The target was ribonuclease H from Leotiomycetes.

Target sequence: MVFVMRIYVDGGCRGNGKPGSIGAASAVFKYRAGRKRAWTTDLPESPLPTNQRAEITAIILALEQALLKYGRIQSNPRQGIPRLDVKIYSDSKYAIGCMTEWISKWRDNGWKNAAGKPVANRDLIMMASGLDG

Starting nanobody (VHH), numbered sequentially along the chain: QVQLQESGGGLVQPGGSLRLSCAASGFSISTNSMYWVRQAPEKGLEWVSTIGIFLGNTYYADSVKGRFTVSRDNAKNTLYLQMNSLKPEDAAQYYCAKISMRGGRISGFYRGQGTQVTVSS

Structure prediction before any mutation:
Amino acid sequence: MVFVMRIYVDGGCRGNGKPGSIGAASAVFKYRAGRKRAWTTDLPESPLPTNQRAEITAIILALEQALLKYGRIQSNPRQGIPRLDVKIYSDSKYAIGCMTEWISKWRDNGWKNAAGKPVANRDLIMMASGLDG
Amino acid sequence: QVQLQESGGGLVQPGGSLRLSCAASGFSISTNSMYWVRQAPEKGLEWVSTIGIFLGNTYYADSVKGRFTVSRDNAKNTLYLQMNSLKPEDAAQYYCAKISMRGGRISGFYRGQGTQVTVSS
């Protein structure tokens, strides 16, 4: 059996990296027959929230909740891996690019950008990479 | 290369306490959600607790809420489960676990050999 989870993520930030900025992220699980379940979280005050950080946080939230749901339904003690297919939908070209195009390069080069400096938002991207490596 | 080793199980009386440890190697627990699951004889795996990587969020099965606490020490790469007010129904083989995904698909379910918790008067 393949469990398919379709998750729509969104993140936003008021103040975008300035002192006092407020960020939030959401992940909406959409099931057959129009059923939905939503999860939200606020970003911590530090590092300062930005739109990009909120967008990556939404992916982390989606992956964590997907893995939590998967782990709860695991019931077979002696077989290999039950099948799960997680599809995350984001409007953020930045977040999609990070997770689909650049992440394997960064894992291979020690999380450095083209200028040789640490990748922006590396802390969050590494968290997402650990969940979906 | 992923390895998990549970320890700290034993025999306790009802109402007693145990602290389980899970030494991890081959990956960093600081960037992974970590799980405690348990299995009683002739039953499937039962999820017990999860500690997430974002904000240190913790999650518990209803049957253990208020009695069990999951935590970790990132410097020691070790996961813990503090179990208080133990009941006979908590008796099981306890495993810590990591679930890996690649491209949105499960690529691995890793657990150790487990540690036995026995609760009897």

All structures and outcomes described here were predicted by computation, and none was measured.

The first mutant carried M101->N in the binder's CDR3. The methionine had rested against target L67 and V86, with a main-chain hydrogen bond to target G133. The mutant ranked far worse than the starting design, which remained the incumbent. No reliable complex was predicted, but a short polar amide was probably a poor substitute for a long nonpolar chain among these aliphatic residues.

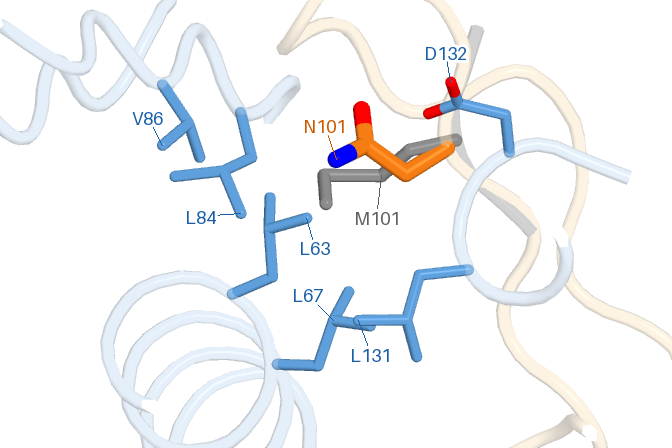
M101->N beside target L63, L67 and V86, with the old side chain in gray, the new one in orange and target residues in blue. Each close-up shows one of several predicted models, with close polar atoms joined by dashes; only those that persist from model to model count as bonds in the text.

S33->R/Y35->P altered CDR1, where the serine had hydrogen-bonded to target E64 and the tyrosine had lain against target L67. This pair ranked far worse, and its placement on the target was uncertain. Arginine may have been too bulky, or proline may have disturbed the backbone while removing an aromatic contact; the effects could not be separated.

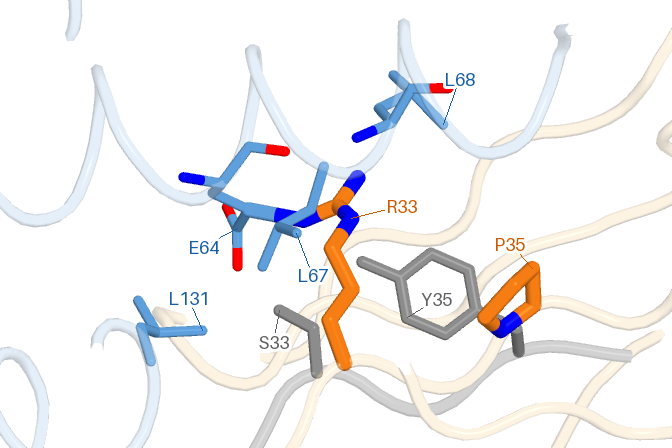
S33->R/Y35->P with target E64, L67, L68 and L131.

In CDR3, I99->E replaced an isoleucine that touched target L67 and Y70. The result ranked far worse than the incumbent. There was no dependable structure to inspect, though the cost of stripping water from a carboxylate at a hydrophobic patch offered a likely explanation.

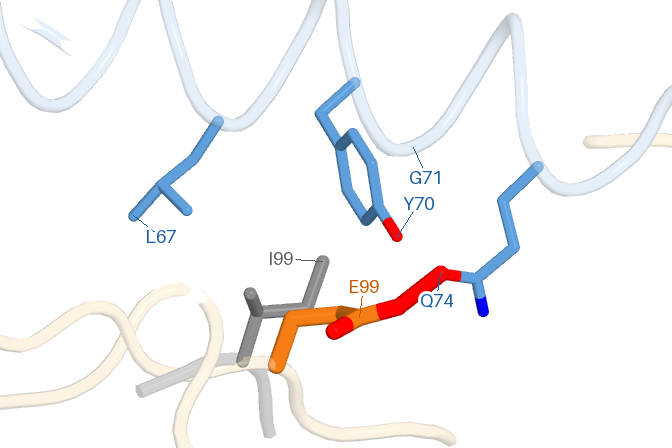
I99->E near target L67, Y70, G71 and Q74.

I99->Y/R102->Y changed the same isoleucine along with a CDR3 arginine, which had hydrogen-bonded to the backbone of target G133 while lying near the like charge of target R107. The ranking was about the same, and the incumbent stayed. Binder Y99 kept the old contacts, reached target G71 and hydrogen-bonded to target Q74, whereas binder Y102 only grazed target D132. Gains at one position may have offset losses at the other.

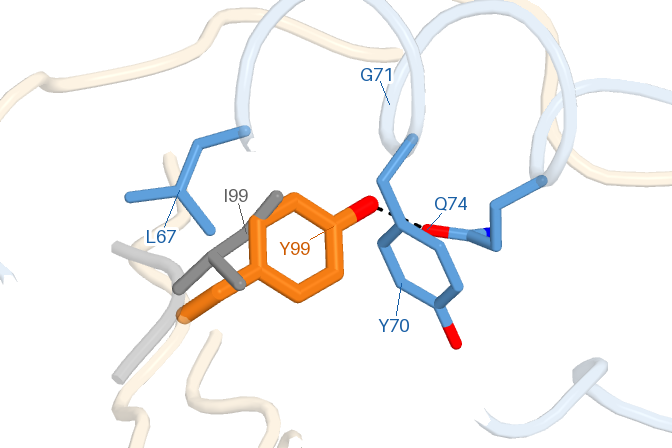
I99->Y with target L67, Y70, G71 and Q74.

The CDR2 edit T50->V exchanged a hydroxyl for a methyl group on a residue that leaned on target L68. The mutant ranked worse and could not be placed with confidence. The original contact did not explain this, since valine would ordinarily suit a leucine neighbor.

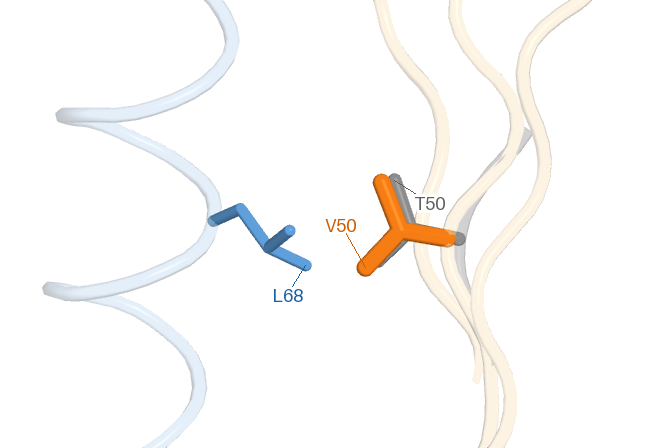
T50->V beside target L68, with the mutant laid onto the incumbent's pose.

Nearby in CDR2, G52->R put a long cationic side chain where glycine had only brushed target E64. It ranked worse, with no trustworthy binding geometry. Although arginine can pair with glutamate, there may have been too little room for it here.

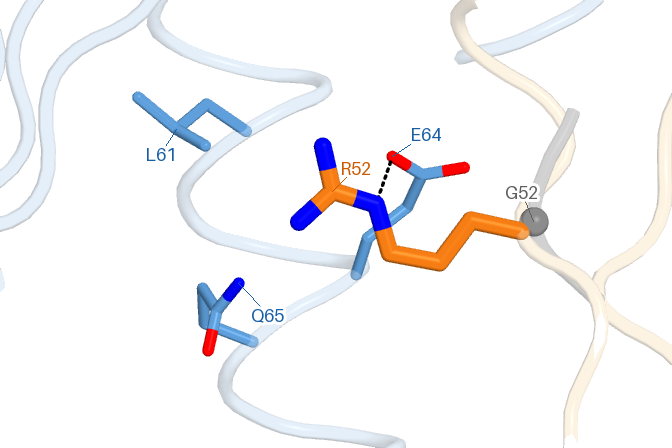
G52->R near target L61, E64 and Q65.

F54->N/G104->Q spanned CDR2 and CDR3. The phenylalanine had nestled among target T41, P44, T57 and I60, and the glycine backbone had hydrogen-bonded to target V86 and D132. Together the edits ranked far worse, leaving the arrangement of the complex unresolved. Removal of the well-packed ring was a plausible cause, but the glutamine could also have contributed.

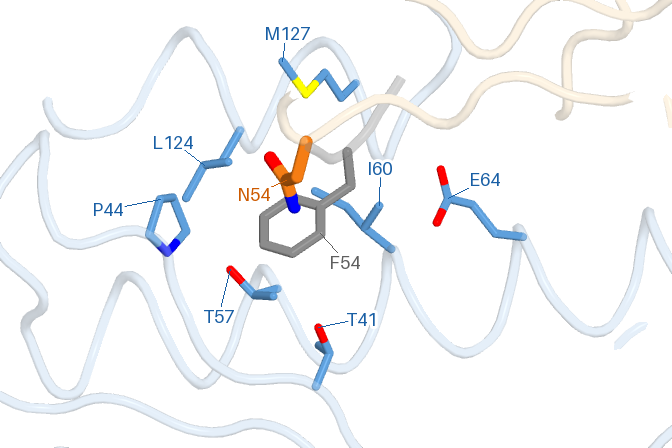
F54->N among target T41, P44, T57 and I60.

M101->V returned to the methionine that lay against target L67 and V86. Valine ranked worse and yielded no convincing complex. Taken with the asparagine result, this suggested that nonpolar character alone was insufficient and that the position also needed reach.

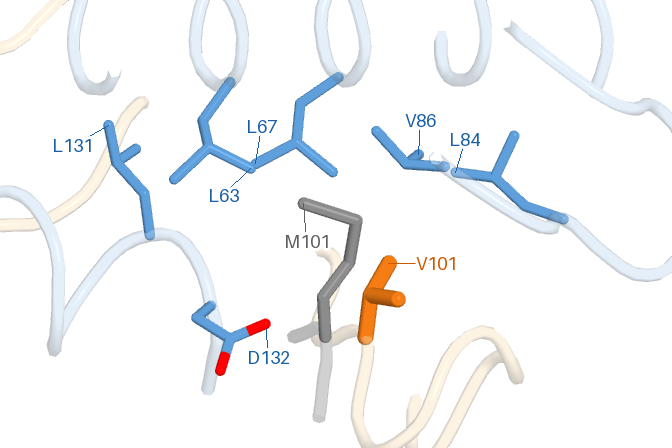
M101->V with target L63, L67, L84 and V86.

F109->Y added a hydroxyl to a CDR3 ring that scarcely met target I81. This mutant ranked better and became the incumbent. The tyrosine settled against target Q74 and I81, perhaps because a ring with a polar tip suited that mixed surface. Elsewhere, hydrogen bonds from binder S33, R102 and I106 to target E64, G133 and L84, respectively, disappeared, so the contacts explained the gain only in part.

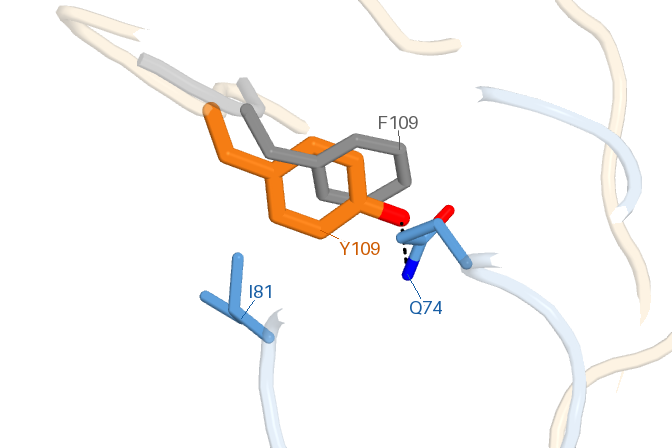
F109->Y beside target Q74 and I81.

I53->M/M101->Y was made on this background. The CDR2 isoleucine had touched target M127 and L131, and the CDR3 methionine had touched target L67, V86 and D132. The pair ranked better, and both edits were carried forward. Binder M53 lay against target I60, L63, E64 and M127, retaining a backbone hydrogen bond to E64. Binder Y101 covered target L63, L67, S129 and G130 and hydrogen-bonded to the backbone of target M127. Fuller packing around target L63 may have outweighed lost contacts with target T41, D132 and G133, although this mutant alone could not apportion the credit.

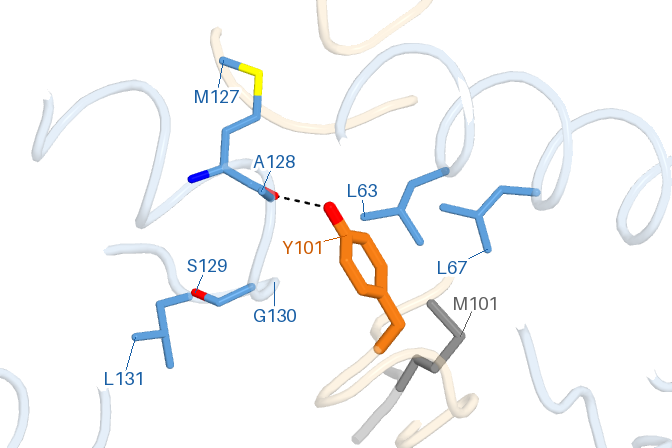
M101->Y among target L63, L67, M127, S129 and G130.

Y101->F/I106->L removed the hydroxyl from the tyrosine bonded to target M127 and reshaped a CDR3 isoleucine that rested on target Y70 and L84. The combination ranked worse. Binder F101 kept target L63 and L67 but lost the hydrogen bond and shifted toward target L84 and V86. Binder L106 made a main-chain hydrogen bond with target L84 without the former packing. Either the missing polar anchor or the altered branching could have been responsible.

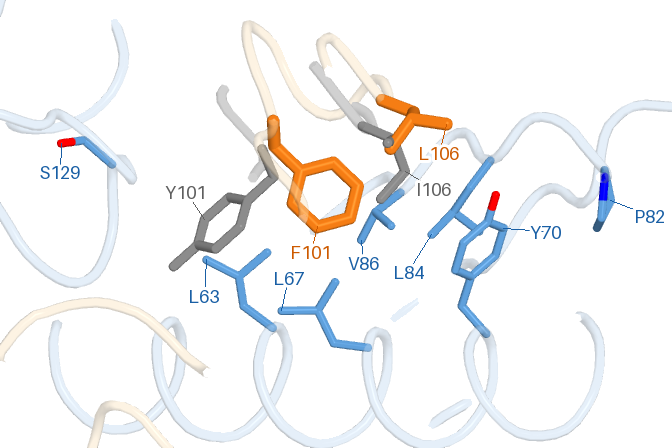
Y101->F/I106->L with target L63, L67, Y70, L84 and V86.

M53->I restored the original residue in place of the methionine that spanned target I60, L63, E64 and M127. The reversion ranked worse, showing that methionine mattered in this background. Isoleucine no longer reached target L63, and binder Y101 lost its hydrogen bond to target M127 and its contacts with target S129 and G130. The longer, unbranched chain therefore seemed both to fill space and to help seat the tyrosine.

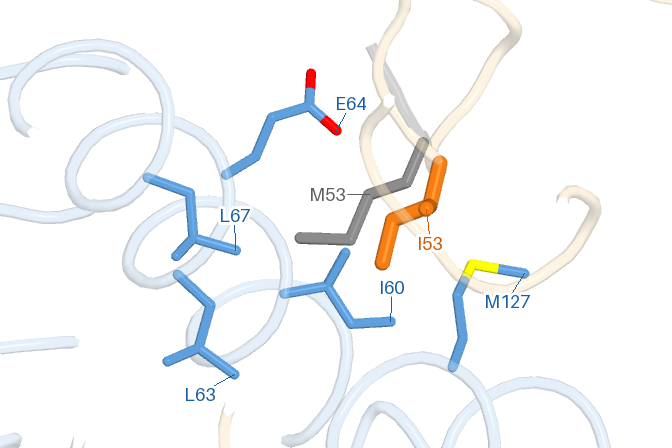
M53->I near target I60, L63, E64 and M127.

R105->Y replaced a CDR3 arginine that formed a salt bridge with target D85. The mutant ranked about level with the incumbent and was not kept. Tyrosine lay against the same aspartate, suggesting that the ion pair added little or that packing by the ring made up for it.

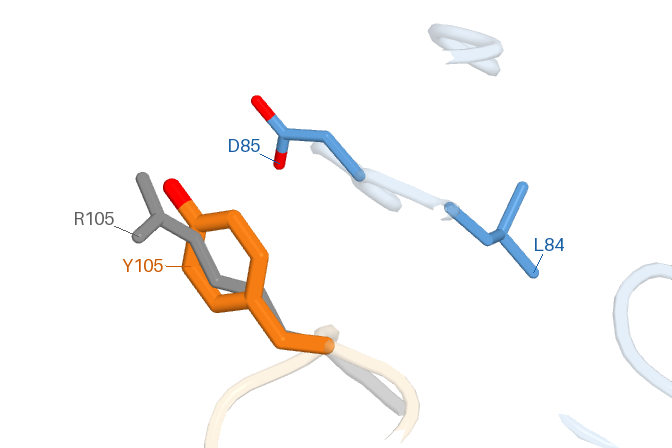
R105->Y beside target L84 and D85.

With I99->Q, a neutral amide took the place of the isoleucine resting on target Y70. It ranked worse. Glutamine touched target L67 and Y70 and even hydrogen-bonded to the L67 backbone, while binder R105 came near the like charge of target R83. As with glutamate, burying a polar group here probably carried a cost, one that the largely nonpolar ring of tyrosine may have avoided.

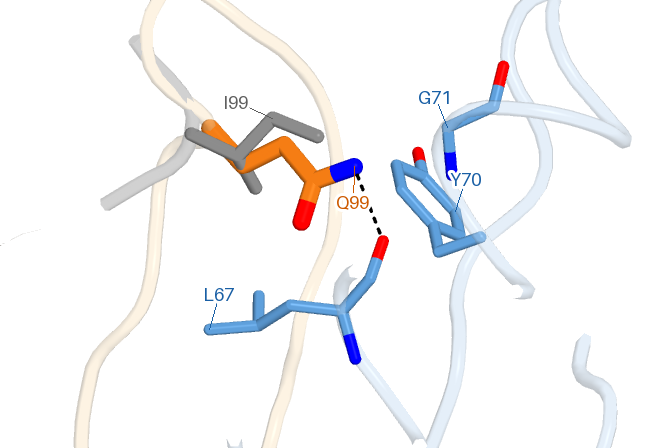
I99->Q with target L67, Y70 and G71.

G26->K/Y59->M changed a CDR1 glycine with no persistent target contact and a CDR2 tyrosine that hydrogen-bonded to target E64 and Q65 while leaning on target L68. This mutant ranked far worse, and no credible complex emerged. Methionine's inability to replace those hydrogen bonds was one possible cause, though losing the glycine might also have strained CDR1.

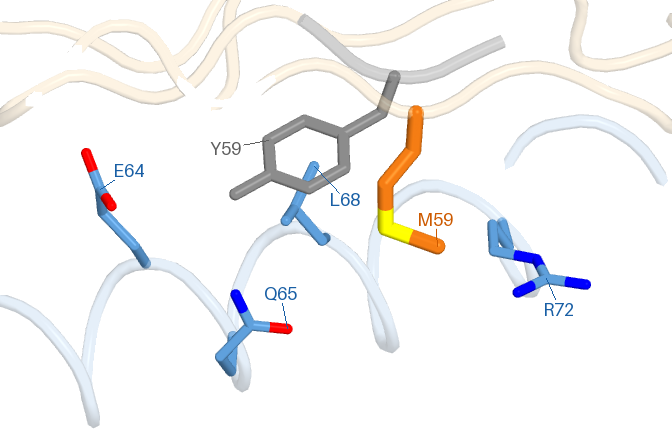
Y59->M near target E64, Q65, L68 and R72.

G104->N added a side chain to the CDR3 glycine whose main chain paired with that of target V86. The ranking hardly moved, so the incumbent was retained. Asparagine preserved the pairing, touched the valine and hydrogen-bonded to its backbone, while binder R102 and G103 gained contacts with target L131 and S129. The position evidently had room, but the new polar interactions may only have repaid the loss of bonds to water.

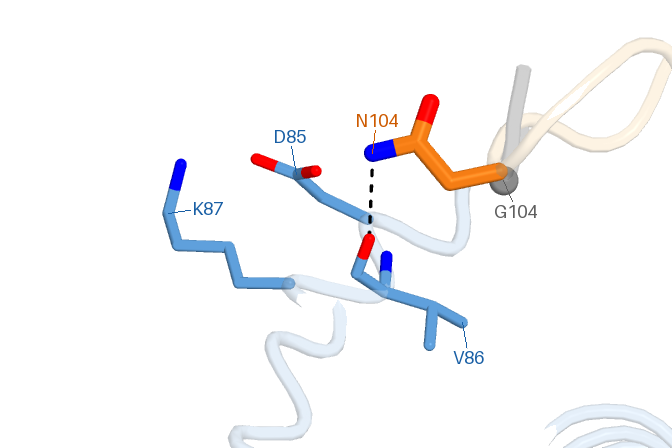
G104->N beside target D85, V86 and K87.

Y101->V substituted a small branched residue for the CDR3 tyrosine that covered target L63, L67, S129 and G130 and hydrogen-bonded to the backbone of target M127. It ranked worse than the incumbent. Of those partners valine retained only L67, and binder R105 again drew close to the like-charged target R83. As when it had replaced methionine, valine appeared too short to span this part of the surface.

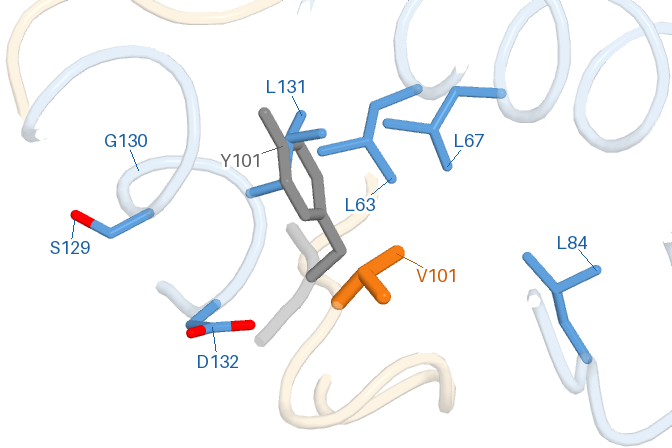
Y101->V near target L63, L67, S129 and G130.

G104->F placed an aromatic ring on the CDR3 glycine whose backbone hydrogen-bonded to that of target V86. The mutant ranked better and replaced the incumbent. Phenylalanine kept the main-chain pairing and extended among target I59, L63, V86, I88 and M99. The backbone of binder framework residue L45 also gained a hydrogen bond to target Q74, although binder R105 approached the positive charge of target R83. Filling a hydrophobic pocket that neither glycine nor asparagine had occupied was the likely source of the gain.

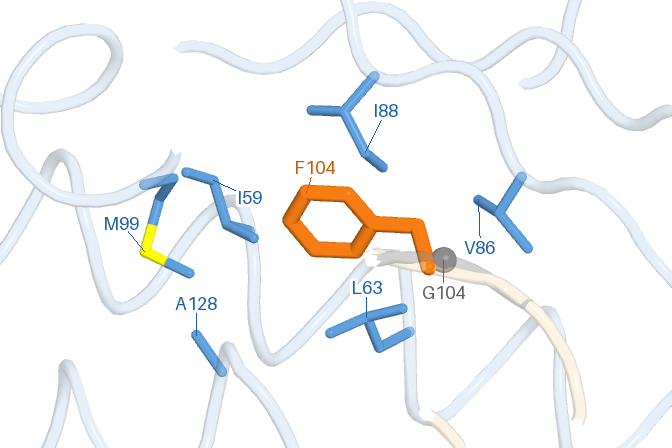
G104->F among target I59, L63, V86, I88 and M99.

This last mutant was the best design overall. It carried I53->M/M101->Y/G104->F/F109->Y and ranked far better than the starting nanobody, with an interface predicted at moderate confidence.

Final sequence: QVQLQESGGGLVQPGGSLRLSCAASGFSISTNSMYWVRQAPEKGLEWVSTIGMFLGNTYYADSVKGRFTVSRDNAKNTLYLQMNSLKPEDAAQYYCAKISYRGFRISGYYRGQGTQVTVSS

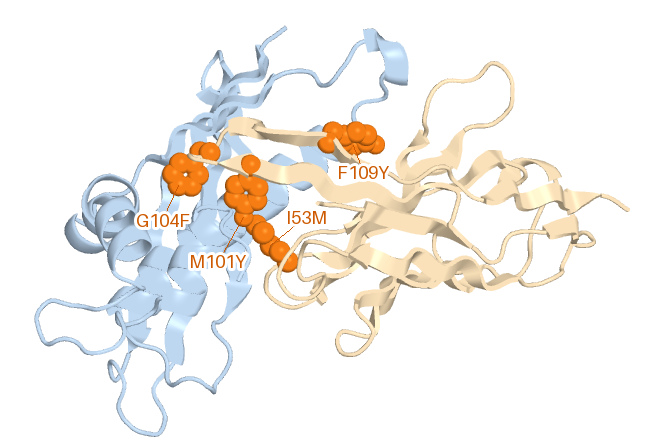
The whole final complex, with the target in pale blue, the binder in pale orange and the side chains that differ from the start as orange spheres.

Taken together, the predictions favored a binder that covered the nonpolar helical surface around target L63, L67 and L68 while pairing its CDR3 backbone with the strand bearing target L84 and V86. They favored a large hydrophobic ring at binder position 104, reaching toward target I59, I88 and M99, and a long, flexible methionine at binder position 53 alongside a tyrosine at 101, both meeting target L63 and M127. At binder position 109, beside target I81, tyrosine was preferred to phenylalanine. Binder position 99 called for a largely nonpolar side chain against target L67 and Y70, whereas binder position 105 accepted tyrosine as readily as arginine.

The predictions also supported keeping binder Y35, F54, Y59 and I106, with Y59 supplying hydrogen bonds to target E64 and Q65, although each of these was changed only together with another residue. In the binder, they disfavored short side chains at 101, a carboxylate or amide at 99, arginine in place of G52 and even valine in place of T50. On this surface, added hydrogen bonds alone did not improve the ranking, and the preferred side chains were those with the size and shape to extend nonpolar contact.